Q: The target is the G/U mismatch-specific DNA glycosylase from Pseudomonadota.

Target sequence: MTESLPDIATRGLDVIFCGINPGLSAAASGHHFVGHSNRFWRVLHLAGFTPHQLRAEEDRSILSYGYGLTTVAGRPTAGVADLSAMEIAADAEAFRQRIASYAPGYVAFLGKMAYAALSGTRDLAWGAQPGLLEGARVWVLPNPSGRNRAFSLNALVEAYRQLRDELHAADAPPDGHPQA

Starting minibinder: PSAEEKAIIKVLEKQLDAVEKAIAKAIADGDKEAAFNLSAEKLSIVLQIIGYEEGELTVDGNN

Predicted starting complex, target first:
């Protein structure tokens, strides 16, 4: 199968951000989150993951910050409704193998739909999930699409900052004796 | 979600309950192929429910 939008990933990243599948604009350009209504790059910056707002054509530079980008399914569509459940299920095993190979600290799913595409679970909390995915911890973030009616820009930034804070705490050396 | 979208969610919830029972039966019967196929059907239902709940799917004619 021809890949439509290559992953941006290497082994041992702090976090790989994961959507369901590529959008048509992203696949055509070869860059993640190129759609003009998507808030991913702005939210990533405002939440403190990157020191400035990256443009989609700069997407590969996130590797230098310890982050990656992938999707559960490979086929680009105009919307997730165009993707069959059988197609998602078939891609899910290959996706697990890719996560095992990359061995990130976290996989951060971009929306409850994105994690449900893998887990099949309806009752999801935002944030940290129990258990491991191929050795990686799992976080569920709000979908950054401008079409997401449940989250304002400020609400997205706050949710993404929670993960940023978690990553920062995980990188800090253990200190068994708090100063205060 | 709209009133129409909430009605769709209610129908999907009934379908979810039915498919979850069918999966449990397939697992109990050791029917791995049926369990896999039914799990794909469950996935379709779950994604639709979440999509309507989160506003990523709508019944708007704007498609």
């Amino acid at each position: 199968m021809t890949e439509s939008l290559p992953d941006i990933a290497t082994r041992g990243l702090d976090v790989i951000f994961c959507g369901i599948n590529p959008g048509l604009s992203a696949a055509a350009s070869g860059h993640h989150f190129v759609g003009h209504s998507n808030r991913f790059w702005r939210v990533l910056h405002l939440a403190g993951f990157t020191p400035h707002q990256l443009r989609a054509e700069e997407d590969r530079s996130i590797l230098s910050y310890g982050y990656g980008l992938t999707t559960v399914a490979g086929r680009p569509t105009a919307g997730v409704a165009d993707l069959s459940a059988m197609e998602i299920a078939a891609d899910a095993e290959a996706f697990r193998q890719r996560i095992a190979s990359y061995a990130p600290g976290y996989v951060a799913f971009l929306g409850k739909m994105a994690y449900a595409a893998l887990s099949g679970t309806r009752d999801l909390a935002w944030g940290a999930q129990p258990g491991l995915l191929e050795g990686a911890r799992v976080w569920v973030l709000p979908n950054p699409s401008g079409r997401n009616r449940a989250f304002s820009l400020n609400a997205l930034v706050e949710a993404y900052r929670q993960l940023r804070d978690e990553l920062h705490a995980a990188d800090a050396p253990p200190d068994g004796h708090p100063q205060a | 979600p709209s009133a129409e979208e909430k009605a769709i969610i209610k129908v999907l919830e009934k379908q979810l309950d039915a498919v979850e029972k069918a999966i449990a039966k397939a697992i109990a019967d050791g029917d791995k192929e049926a369990a896999f196929n039914l799990s794909a059907e469950k996935l379709s239902i779950v994604l639709q429910i979440i999509g309507y709940e989160e506003g990523e799917l709508t019944v708007d004619g704007n498609n």

Every structure and effect discussed here is predicted, and none rests on a binding measurement.

What happens when binder Glu54 is changed to Ile?

A: The mutant is predicted to bind far more weakly. Glu54, in the binder's second helix, only grazes target Lys112, Trp126, Asn148 and Ala150, yet with Ile the binder has no reliable placement. Such light contacts do not explain so large an effect. The starting design remains the running best.

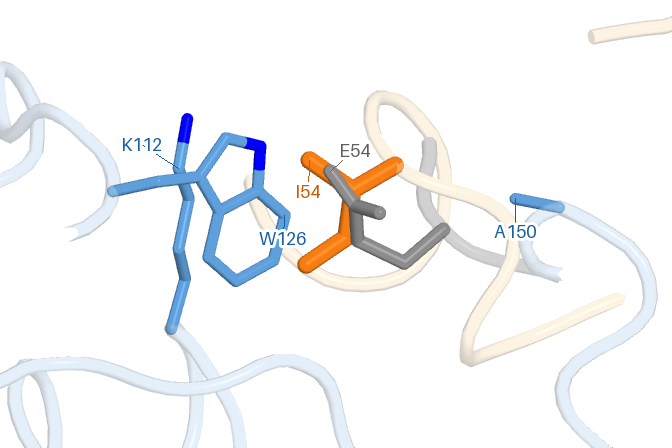
Glu54 to Ile near target Lys112, Trp126 and Ala150, with the old side chain gray, the new one orange and target residues blue. Dashes in these pictures mark polar contacts in a single prediction; a bond that most other predictions lack is treated as absent in the text.

Q: What about Lys42 to Gln together with Leu47 to Val?

A: The pair is predicted to be harmless but no better, and is not kept. On the second helix, Val47 meets target Met113, Ala116 and Ala117 as Leu did, while Gln42 gives up a faint touch on target Gly120. The binder's loop also gains contacts with target Val80, Gly111 and the Met113 backbone, to no net benefit.

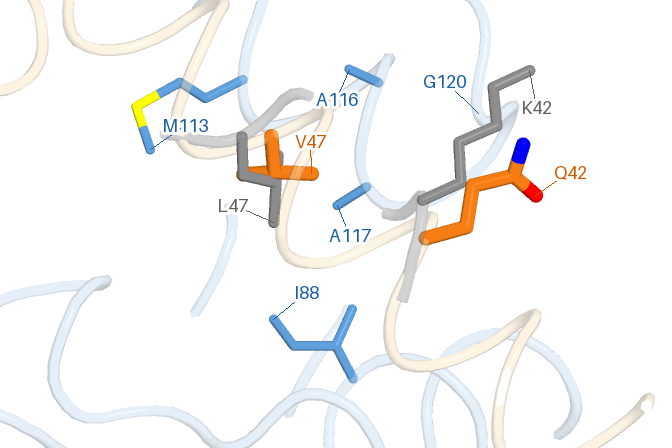
Leu47 to Val and Lys42 to Gln, with target Met113, Ala116, Ala117 and Gly120.

Q: And Leu47 to Gln?

A: This substitution is expected to reduce affinity, so Leu stays. Leu47 lies against the nonpolar side chains of target Met113, Ala116 and Ala117, whereas the mutant cannot be placed with confidence. A polar amide probably suits that patch less well than Leu or Val.

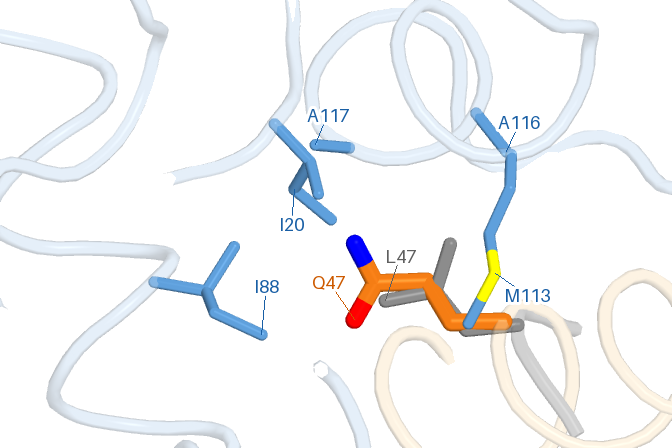
Leu47 to Gln beside target Ile88, Met113, Ala116 and Ala117.

Q: How does Ile50 to Leu with Glu54 to Trp fare?

A: It comes out far behind in the prediction and is dropped. Ile50, on the second helix, rests against target Lys112, Met113 and Arg122, but no dependable binding arrangement emerges for the mutant. Trp may be too bulky, or Leu the wrong shape; their effects cannot be separated.

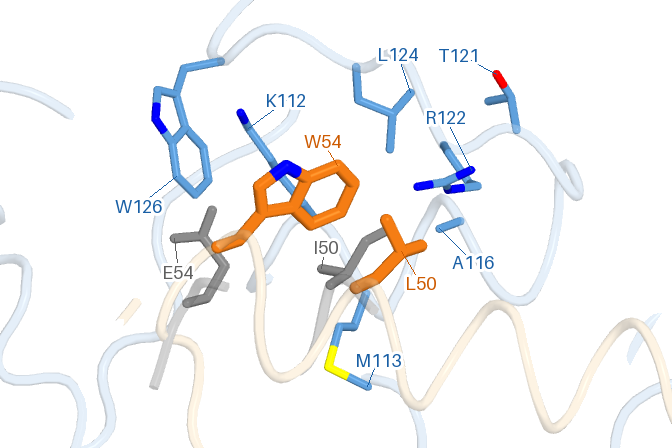
Glu54 to Trp and Ile50 to Leu, with target Lys112, Met113, Arg122 and Trp126.

Q: What does Ala40 to Leu do?

A: It is expected to enhance affinity, and the mutant becomes the running best. Both side chains reach from the second helix to target Met86. The partner is unchanged, so the gain may come from Leu covering more of that nonpolar side chain.

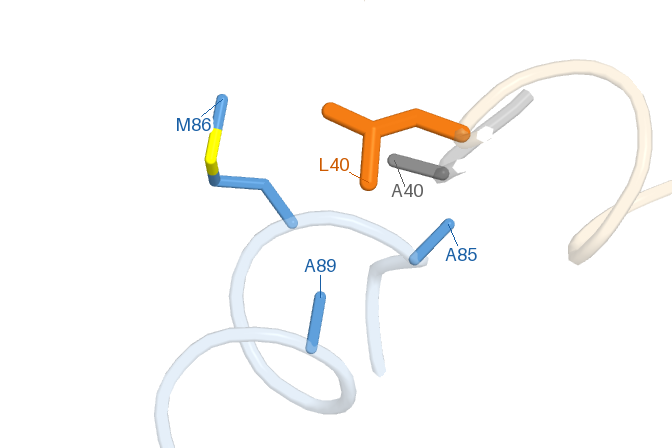
Ala40 to Leu next to target Ala85, Met86 and Ala89.

Q: With Leu40 in place, what about Leu43 to His?

A: That is predicted to be harmful, and Leu43 is retained. Midway along the second helix, Leu nestles against target Ala85, Ile88 and Ala117. His keeps the Ala117 contact and hydrogen-bonds to the backbone of target Ala116 and Ala117, but leaves Ala85 and Ile88. Binder Glu13 also stops packing against target Arg122. The new hydrogen bonds, including some from binder Glu56, apparently cannot repay the lost packing.

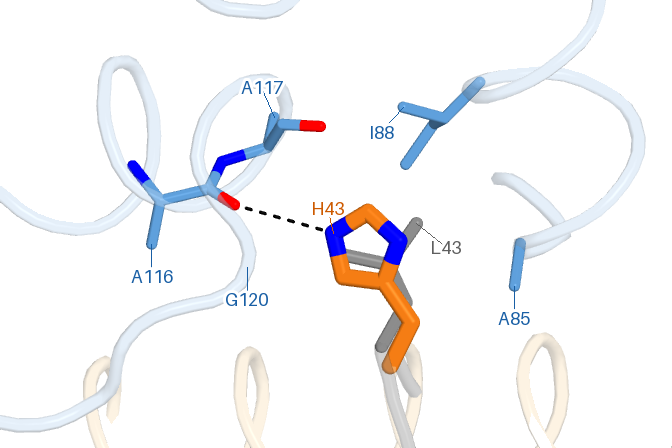
Leu43 to His among target Ala85, Ile88, Ala116 and Ala117.

Q: And Glu54 to Ser?

A: This mutant is predicted to bind more tightly, so Ser54 joins Leu40 in the running best. In this background, both Glu and Ser lie against target Lys112 and Trp126. The difference appears in the binder's loop, where Glu56 trades a hydrogen bond to target Asn143 for contact with Gly111 and hydrogen bonds to the backbone of Lys112 and Met113. A small polar residue may let the loop settle in a way that Ile does not.

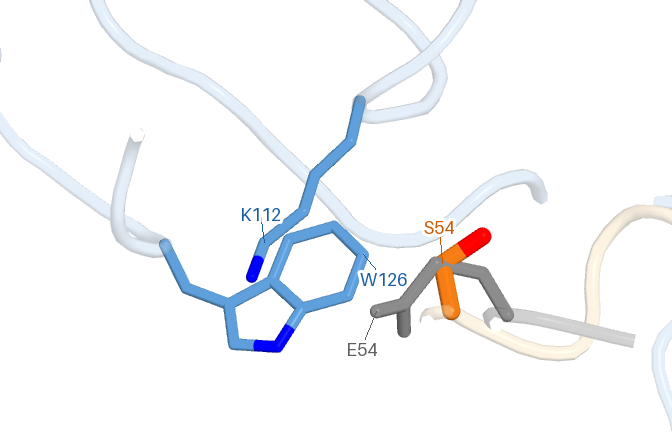
Glu54 to Ser beside target Lys112 and Trp126.

Q: What is the effect of Leu40 to Asn?

A: It comes out behind in the prediction and is set aside. Leu40 now touches target Ala85 as well as Met86. Asn reaches only Met86, and binder Phe36 loses its own contact there. Asn is close to Leu in size, which suggests that polarity is the problem.

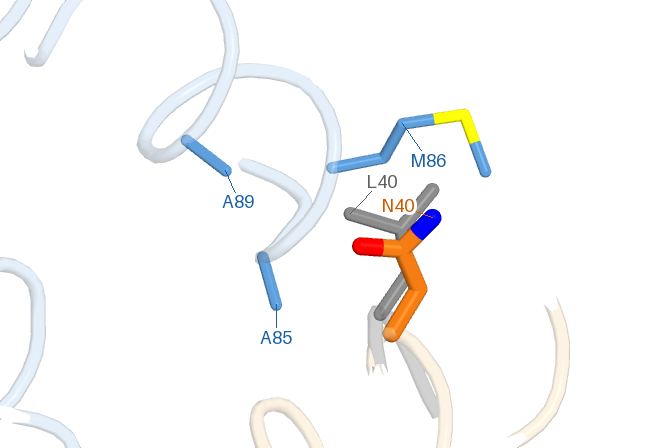
Leu40 to Asn with target Ala85, Met86 and Ala89.

Q: And Leu40 to Glu?

A: Weaker binding is predicted, so Leu40 stays. Glu likewise keeps only target Met86, which binder Phe36 again leaves, although binder Leu47 picks up target Ala85. A charge seems a poor match for this nonpolar spot.

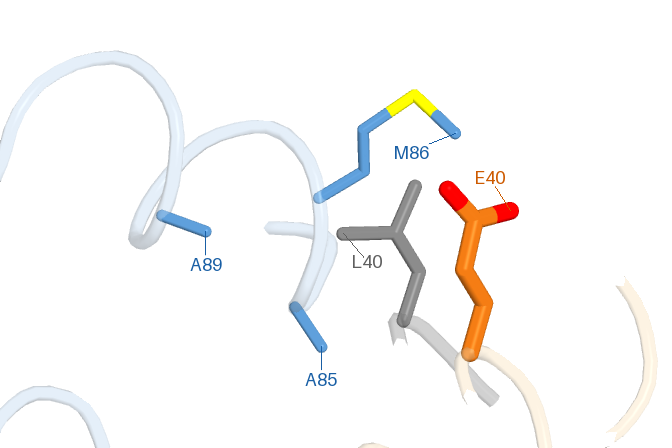
Leu40 to Glu with target Ala85, Met86 and Ala89.

Q: What happens with Gly51 to Tyr?

A: The substitution is expected to reduce affinity sharply and is not carried forward. Gly51, in the second helix, only brushes target Met113. Tyr presses against it, and the binder shifts, presumably to make room for the ring. The loop finds new partners in target Ser37, Ser145 and Arg147, but binder Phe36, Leu40 and Ser54 lose target Met86, Ala85 and Trp126, respectively.

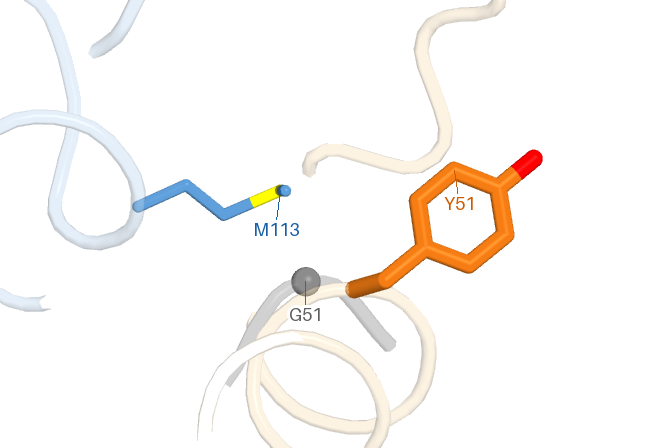
Gly51 to Tyr beside target Met113.

Q: How about Glu53 to Pro with Leu57 to Ser?

A: Together they are predicted to be very harmful, leaving the running best unchanged. Binder Glu53 forms a salt bridge with target Arg122, and Leu57 in the loop leans on target Met113; the mutant has no trustworthy placement. Pro removes the charge and may distort the second helix, while Ser removes nonpolar surface. Either or both could be responsible.

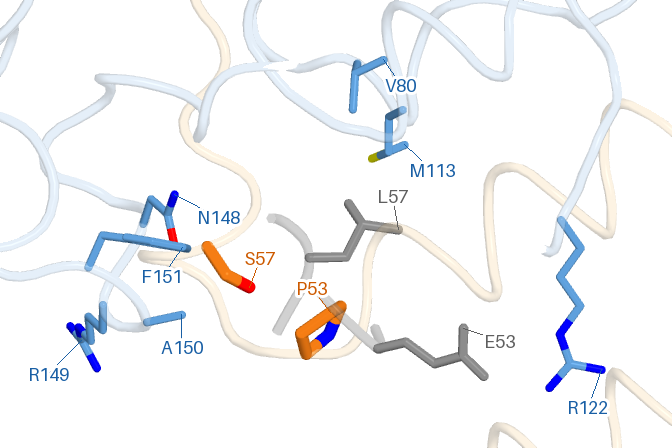
Leu57 to Ser and Glu53 to Pro, laid onto the earlier design's pose, with target Val80, Met113, Arg122 and Arg149.

Q: What about Leu40 to Val with Ile50 to Val?

A: This mutant comes out ahead in the prediction and becomes the running best. Val40 keeps the contacts with target Ala85 and Met86. Val50 retains target Lys112, Met113 and Arg122 and adds Ala116. Smaller nonpolar side chains may seat the helix more snugly, but neither substitution can be credited alone.

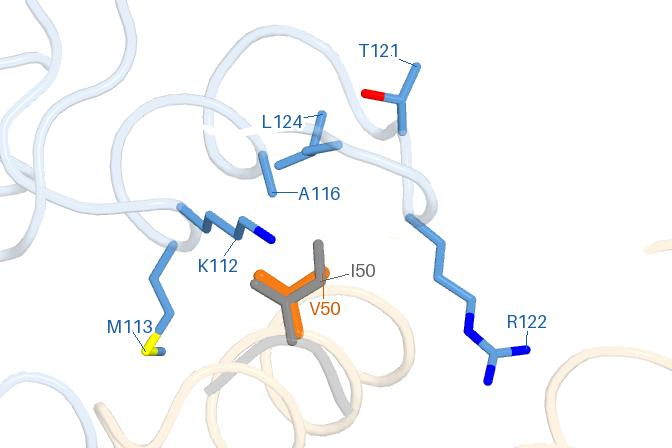
Ile50 to Val among target Lys112, Met113, Ala116 and Arg122.

Q: And Phe36 to Tyr?

A: Predicted affinity is about the same, so Phe stays. Early in the second helix, Phe36 rests on target Met86, whereas Tyr only skims target Ala89. The ring's contact with Met86 therefore seems dispensable here.

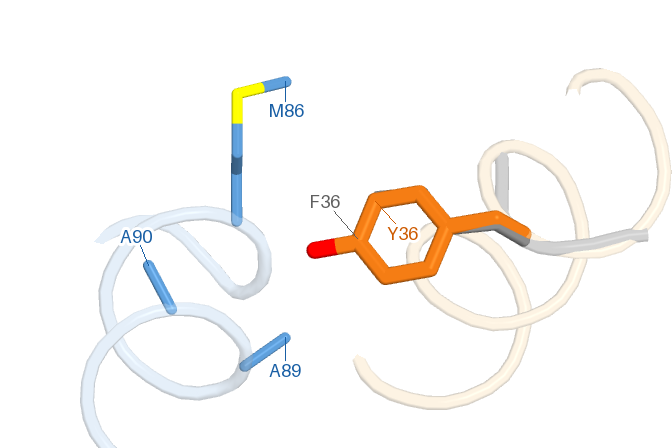
Phe36 to Tyr near target Met86, Ala89 and Ala90.

Q: What comes of Ser44 to Val with Val46 to Met?

A: The mutant is predicted to bind much more weakly and is discarded. On the second helix, either residue at position 44 scarcely reaches target Ala85. Val46 contacts target Arg122, and Met extends to Ala116, Gly120 and Thr121 as well. However, binder Phe36, Val40 and Leu43 lose target Met86, Ala85 and Ala117, respectively. The longer Met may pry the helix away, though Val44 could contribute.

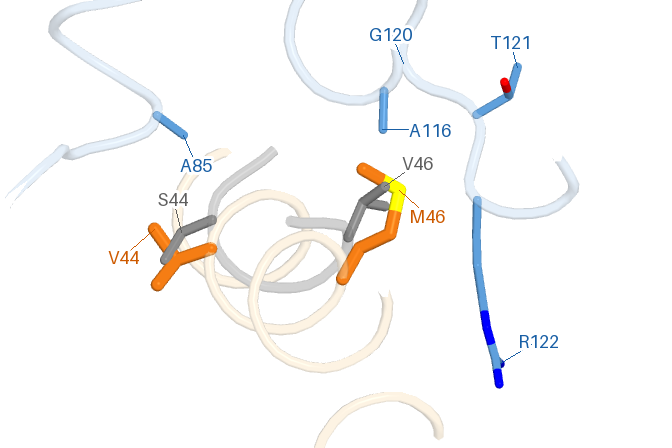
Val46 to Met and Ser44 to Val, with target Ala85, Ala116, Gly120, Thr121 and Arg122.

Q: And Leu43 to Glu?

A: It is expected to reduce affinity greatly, so Leu stays. The packing against target Ala85, Ile88 and Ala117 dwindles to a light touch on Ala85. Binder Leu47 gains that alanine, but Val40 loses it, and binder Glu13 no longer lies against target Arg122. Burying a charge in this nonpolar patch is probably too costly.

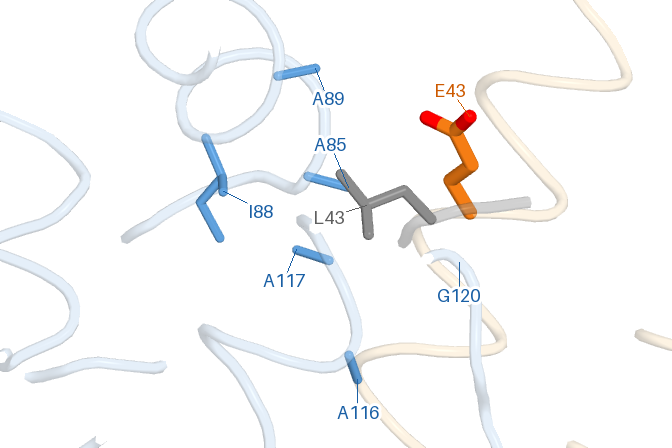
Leu43 to Glu among target Ala85, Ile88, Ala116 and Ala117.

Q: Which design is best overall?

A: The one carrying Ala40 to Val, Ile50 to Val and Glu54 to Ser. It is predicted to bind far more tightly than the start, with a confidently modelled interface.

Its sequence: PSAEEKAIIKVLEKQLDAVEKAIAKAIADGDKEAAFNLSVEKLSIVLQIVGYESGELTVDGNN

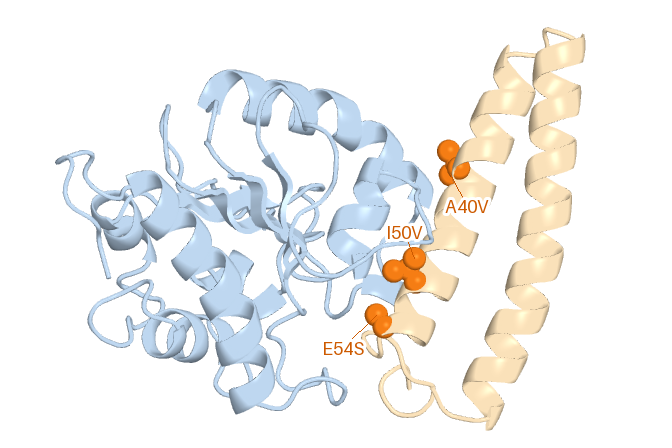
The whole final complex, with the target pale blue, the binder pale orange and side chains that differ from the start as orange spheres.

Q: What does this target want from a binder?

A: The predictions favor a helix with a compact nonpolar face: Val or Leu at position 40 against target Ala85 and Met86, Leu43 against target Ala85, Ile88 and Ala117, and Leu or perhaps Val at 47 against target Met113, Ala116 and Ala117. Val50 does well when paired with Val40. Small residues, Gly51 and Ser54, are favored near the helix's end.

In the best model, binder Glu13 and Glu53 form salt bridges with target Arg122, which binder Val46, Ile49 and Val50 also touch. In the loop, Glu56 hydrogen-bonds to the backbone of target Lys112 and Met113, Leu57 rests on Met113, and Asp60 pairs with target Arg149, though no mutant isolates the value of these contacts.

The predictions disfavor polar or charged side chains at 40 and 43, Gln at 47, a large ring at 51 and Ile at 54. They also go against the pairs Leu50 with Trp54, Pro53 with Ser57, and Val44 with Met46. Extra contacts appear not to help when they cost the helix its nonpolar packing.